# Substitutions in a minibinder against a microsporidian high mobility group protein

The target was a high mobility group protein from Microsporidia.

Target sequence: MSKKAHSNKPKRVASAYIRFTSEERKKEEERGAEKKSVAEWASEYSKKWASLPPEEKKRYIDEYKRDMIEYKKAMEEYKDTEEYKEMRLKKSNEKKAAENREKRPKKMRNVSPYNIFVSEMYKKKKSEGGFDFKEVASLASEQWKSMSEQSKEEYQRKADEKNRSRRGNENVVA

Starting binder sequence: SRDELRDKLQEILEELMDKAQQRKQDKKAEIFALLMIYVSLDVGISDEELRRHFARALKLIDDPELKKKFARVVAEFEAQ

All structures and binding outcomes described here were computed by structure prediction rather than measured.

Step 1. E30I left predicted binding about the same, so the starting design remained the baseline, the best design so far. In the binder's second helix, Glu30 had hydrogen-bonded to target Ser43 and formed a salt bridge with target Lys47. Isoleucine only rested against that serine, suggesting these polar contacts were dispensable.

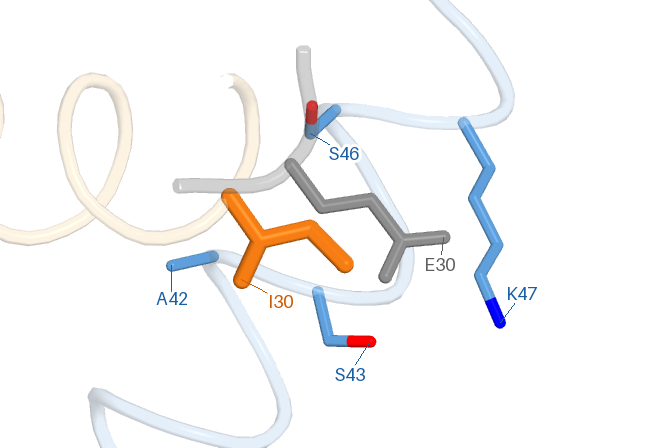
E30I beside target Ser43 and Lys47, with the old side chain gray, the new one orange and target residues blue. Here and below, any dashes link polar atoms that lie close in one sampled model; a bond that most other predictions lack is treated as absent in the text.

Step 2. A33S and M36L, both in the second helix, were predicted to strengthen binding and entered the baseline. Binder Ala33 had simply touched target Tyr17; serine added hydrogen bonds to that tyrosine and the backbone of target Ala42. Leucine preserved methionine's packing against target Tyr17 and Ile18. The new hydroxyl plausibly helped, although neither substitution was tested alone.

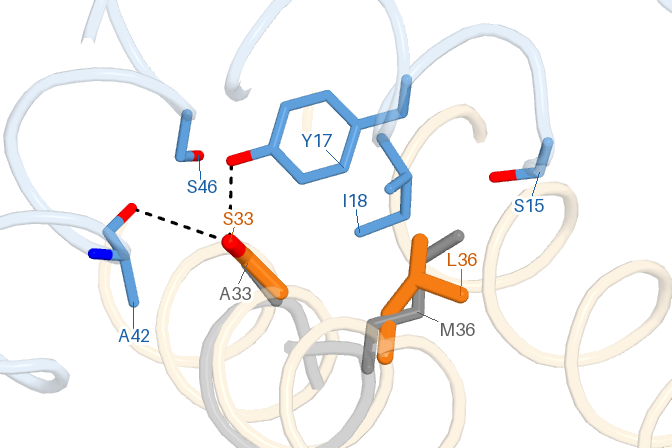
A33S and M36L with target Tyr17, Ile18 and Ala42.

Step 3. D18F with L34F was predicted to destabilize the complex severely and was discarded. Binder Asp18 had hydrogen-bonded to target Trp49, while binder Leu34 lay against target Val38 and Ala42. The variant could not be placed reliably, leaving the effect of each bulky ring unknown.

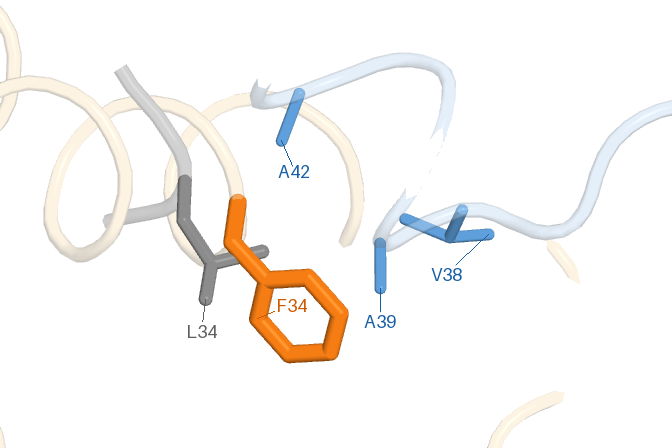
L34F near target Val38, Ala39 and Ala42.

Step 4. With S33V, the modelled interaction got weaker, and serine was retained. Valine touched target Tyr17, Ala42 and Ser46 but lacked serine's hydrogen bonds, implying that a small polar group suited this site better than extra hydrophobic bulk.

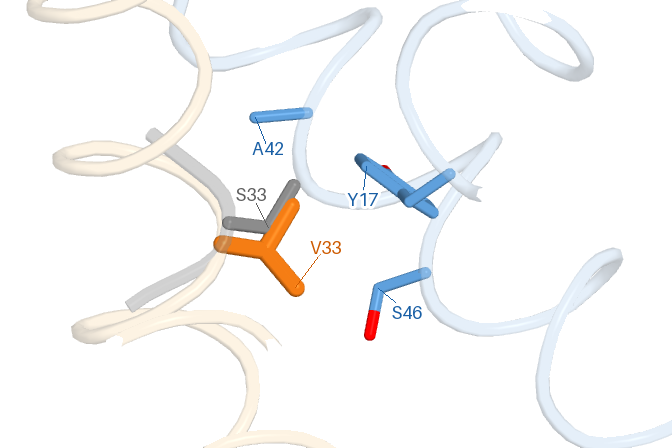
S33V with target Tyr17, Ala42 and Ser46.

Step 5. E14Y and E30T together were predicted to diminish binding and were dropped. In the binder's first helix, Glu14 had hydrogen-bonded to target Ser15 and the backbone of target Tyr17. Tyrosine gave up these bonds for one to target Trp49, which lost its bond to binder Asp18. Threonine kept the bond to target Ser43, making position 14 the likelier cause.

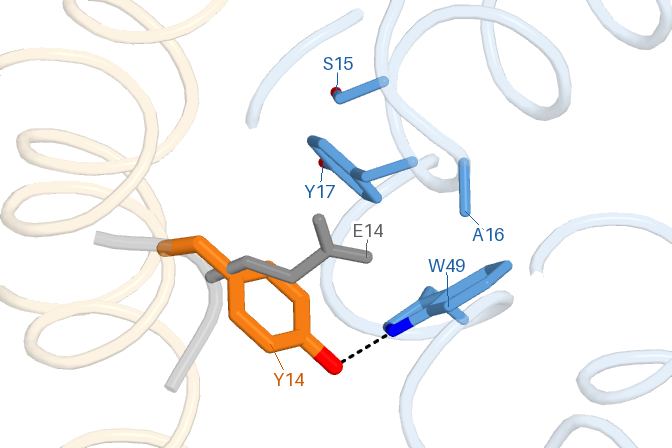
E14Y with target Ser15, Tyr17 and Trp49.

Step 6. E14Q was predicted to stabilize the complex and joined the baseline. Glutamine preserved the hydrogen bonds to target Ser15 and the Tyr17 backbone, and elsewhere binder Glu4 gained a salt bridge with target Lys79. A neutral amide may be cheaper to bury than a carboxylate, although the contacts did not settle the reason.

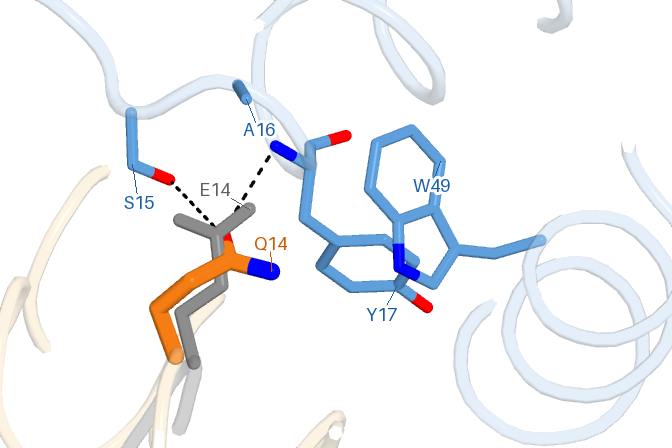
E14Q with target Ser15 and Tyr17.

Step 7. Q21H made little difference to predicted binding and was not kept. Like glutamine at this first-helix position, histidine hydrogen-bonded to the side chain and backbone of target Ser46 and touched target Ala50, apparently filling the same polar role.

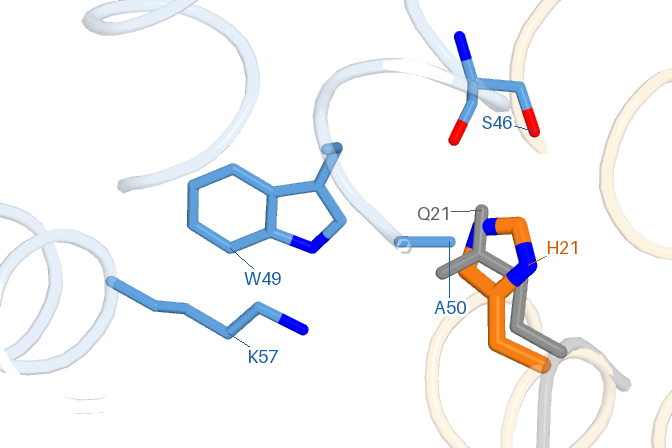
Q21H with target Ser46 and Ala50.

Step 8. The L41F variant was predicted to bind far worse and was rejected. Leu41, in the binder's second helix, had packed against target Ile18; phenylalanine kept this contact and also reached target Trp41. No lost contact explained the drop, though the rigid ring may have fitted poorly.

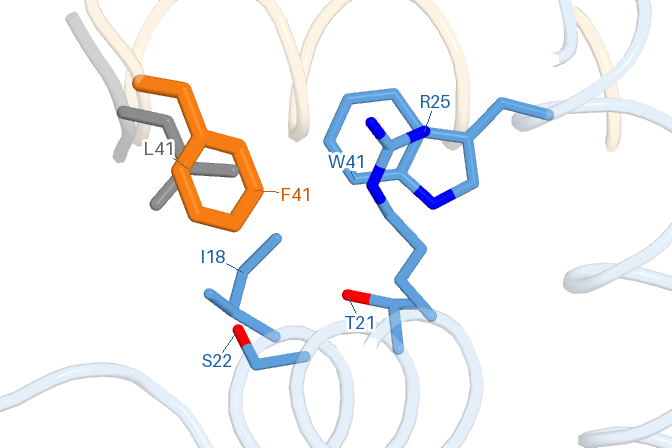
L41F near target Ile18 and Trp41.

Step 9. E30K with Y38F was predicted to weaken binding, leaving the baseline unchanged. Lysine lost glutamate's hydrogen bond to target Ser43 and brought a positive charge near target Lys47. Phenylalanine, like tyrosine, rested on target Val38. Since isoleucine had shed the same bond harmlessly, repulsion was a plausible cause, though not an isolated one.

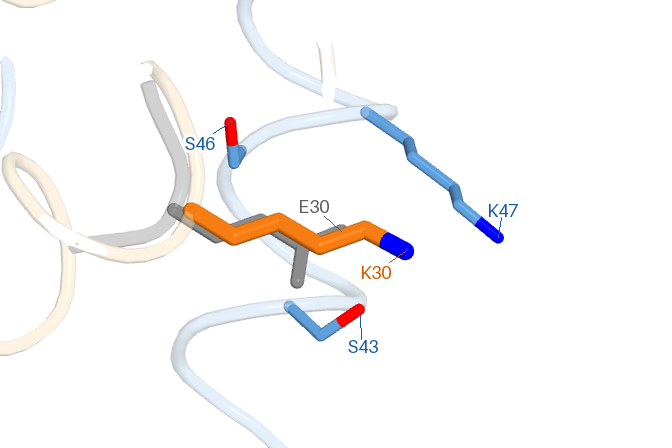
E30K near target Ser43 and Lys47.

Step 10. S33H and V43Q were predicted to diminish binding sharply and were abandoned. Binder Ser33 had bonded to target Tyr17 and Ala42, and binder Val43, in a loop, had touched target Val38. No dependable arrangement emerged; histidine may have been too large, or glutamine too polar.

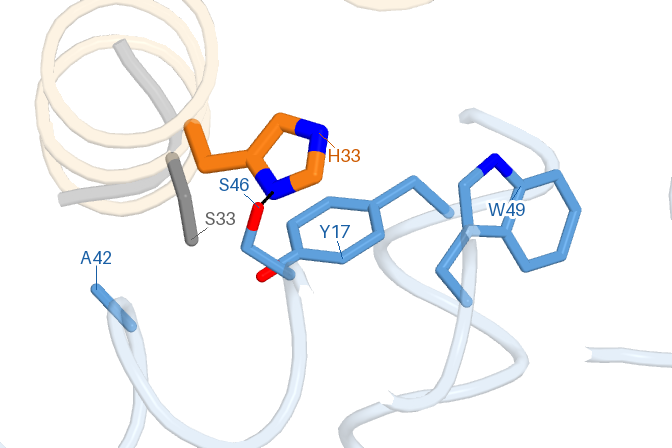
S33H near target Tyr17 and Ala42.

Step 11. After V43I, the modelled interaction was essentially unchanged, so valine stayed. Isoleucine maintained the contact with target Val38 and extended to target Trp41, suggesting that this loop position accepted either branched hydrophobic residue.

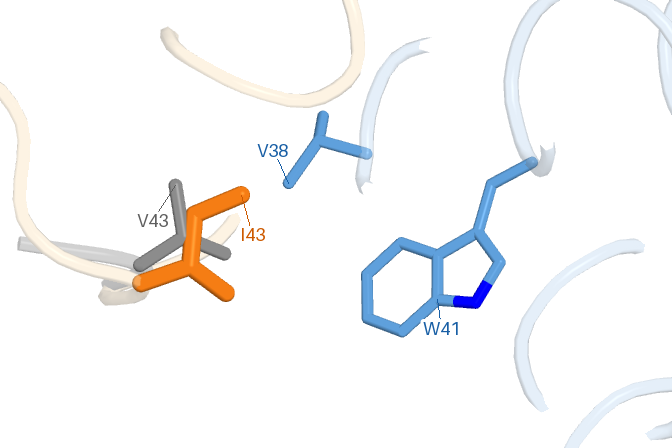
V43I with target Val38 and Trp41.

Step 12. R6L combined with Q21K was predicted to destabilize the complex and was set aside. In the first helix, leucine still touched target Arg12 while removing the like charge of binder Arg6. Lysine lay along target Ser46, Lys47 and Ala50 without glutamine's hydrogen bonds, a loss that may have outweighed any electrostatic relief.

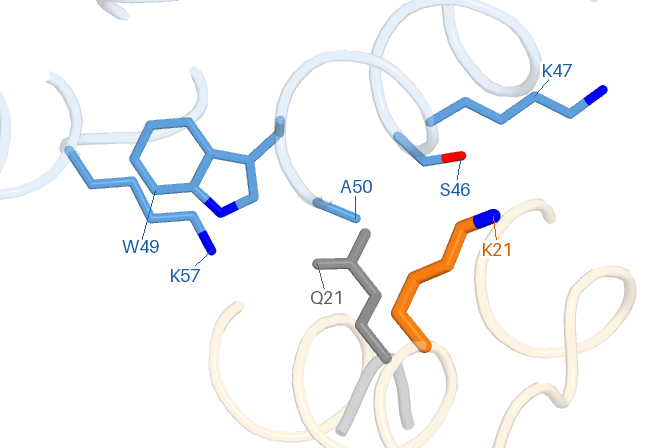
Q21K with target Ser46, Lys47 and Ala50.

Step 13. With R6E and Q10M, the binder was predicted to bind worse, and neither was retained. Glutamate turned the like-charge pairing with target Arg12 into a salt bridge. Methionine packed against target Ala14 and Ser15 but lost glutamine's hydrogen bond to the backbone of target Val13. This loop's backbone may have needed a polar partner.

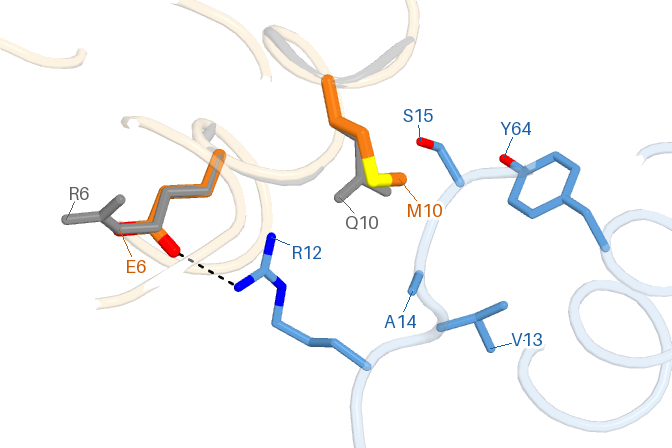
Q10M and R6E near target Arg12, Val13, Ala14 and Ser15, with the old binder laid onto the new pose.

Step 14. Q21M was predicted to weaken binding and was not adopted. Methionine touched target Ser46, Trp49 and Ala50, but the hydrogen bonds to Ser46 disappeared, as did the bond between binder Ser33 and target Ala42. Alongside the histidine and lysine results, this suggested that position 21 needed to bond with target Ser46.

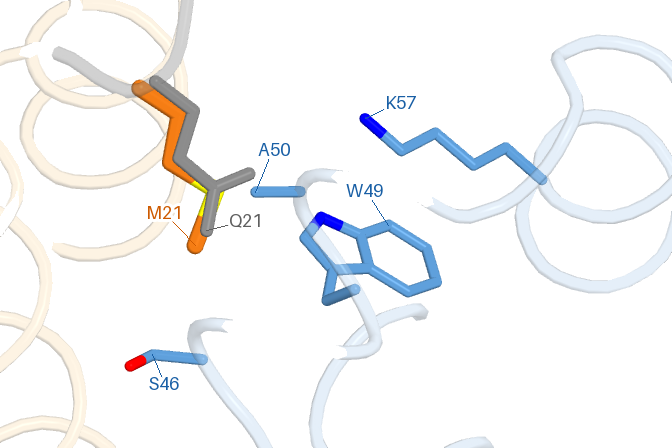
Q21M with target Ser46, Trp49 and Ala50.

Step 15. V39K and L41F made the modelled interaction much weaker and were discarded. Binder Val39 had only grazed target Arg12, whereas binder Leu41 had rested on target Ile18. The variant's placement was too uncertain to interpret, but L41F had already been very damaging alone.

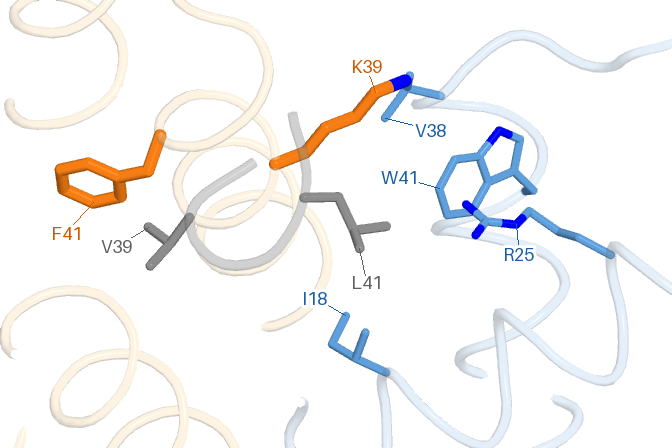
V39K and L41F near target Ile18, Arg25, Val38 and Trp41, with the variant laid onto the earlier design's pose.

Step 16. D18I with L41H was predicted to destabilize the complex greatly, and the baseline stood. Isoleucine could not reproduce aspartate's hydrogen bond to target Trp49, and histidine replaced the leucine beside target Ile18 with a polar ring. Without a credible bound structure, either could have been responsible.

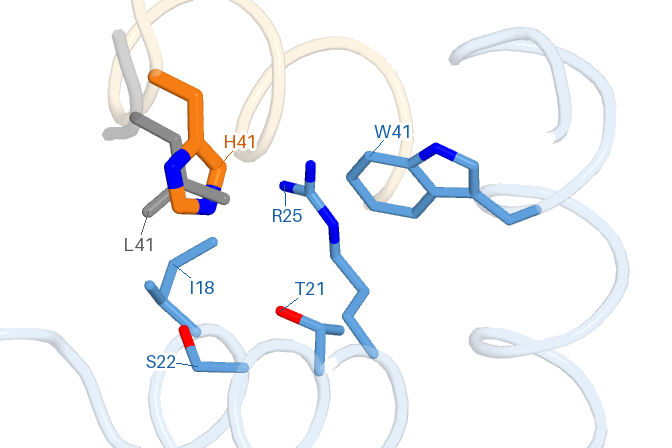
L41H near target Ile18 and Trp41.

Step 17. D7M and L16A, both in the first helix, were predicted to boost binding and were carried forward. Methionine exchanged aspartate's salt bridge with target Arg12 for packing against target Arg12, Val13 and Tyr71. Binder Asp3 took up the salt bridge, and binder Gln10 bonded to the backbone of target Ser15. Position 16 made no lasting target contact before or after, so the new packing was the likelier contributor, though an indirect effect of alanine remained possible.

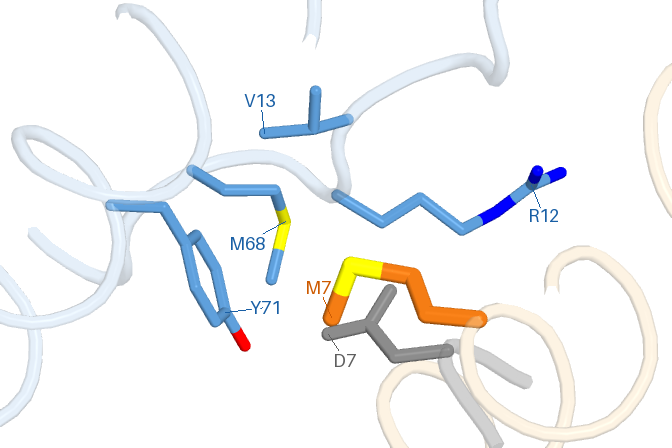
D7M with target Arg12, Val13 and Tyr71.

Step 18. D18E and E30I had no appreciable effect on predicted binding and were not kept. Glutamate preserved aspartate's hydrogen bond to target Trp49, while isoleucine again touched target Ser43 without bonding to it.

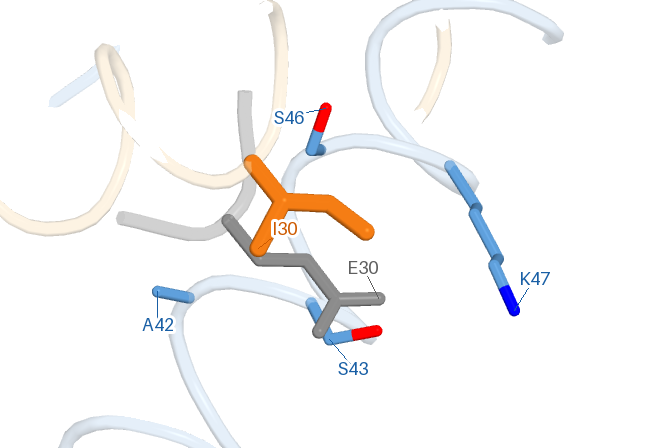
E30I near target Ser43 and Lys47.

The best design came from step 17. It carried D7M, E14Q, L16A, A33S and M36L, had a confidently modelled interface, and was predicted to bind far better than the starting design.

Final binder sequence: SRDELRMKLQEILQEAMDKAQQRKQDKKAEIFSLLLIYVSLDVGISDEELRRHFARALKLIDDPELKKKFARVVAEFEAQ

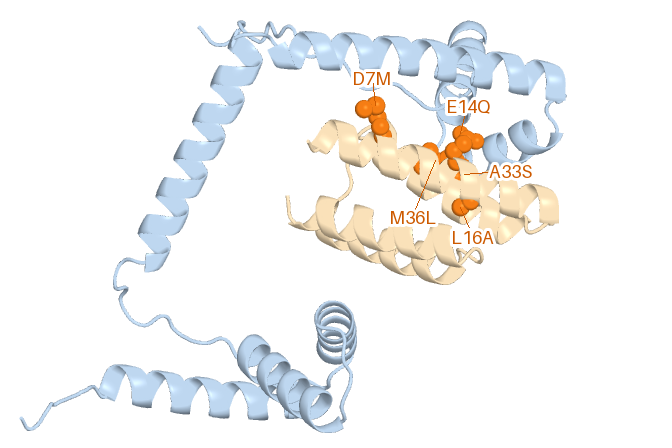
The final complex, with the target pale blue, the binder pale orange and side chains differing from the start as orange spheres.

The predictions favor neutral hydrogen-bonding residues at several binder positions: glutamine at 14 for target Ser15 and Tyr17, serine at 33 for target Tyr17 and Ala42, and glutamine or histidine at 21 for target Ser46. Less directly, they support glutamine at 10 for the target's loop backbone and an acidic residue at 18 for target Trp49.

Around these, the predictions favor aliphatic packing. Binder Met7 covers target Arg12, Val13 and Tyr71; binder Leu36 and Leu41 meet target Ile18; and binder Leu34 and valine or isoleucine at 43 meet target Val38. Binder Met17 and Ile37 also pack into the interface but were never varied. Position 30 accepts glutamate or isoleucine.

The clearest substitutions to avoid are phenylalanine at binder position 41, valine at 33 and methionine at 21, each predicted to weaken binding despite touching more of the target. Paired substitutions also caution against rings at 14, 18, 33 and 34, and against lysine at 21 or 30, near target Lys47.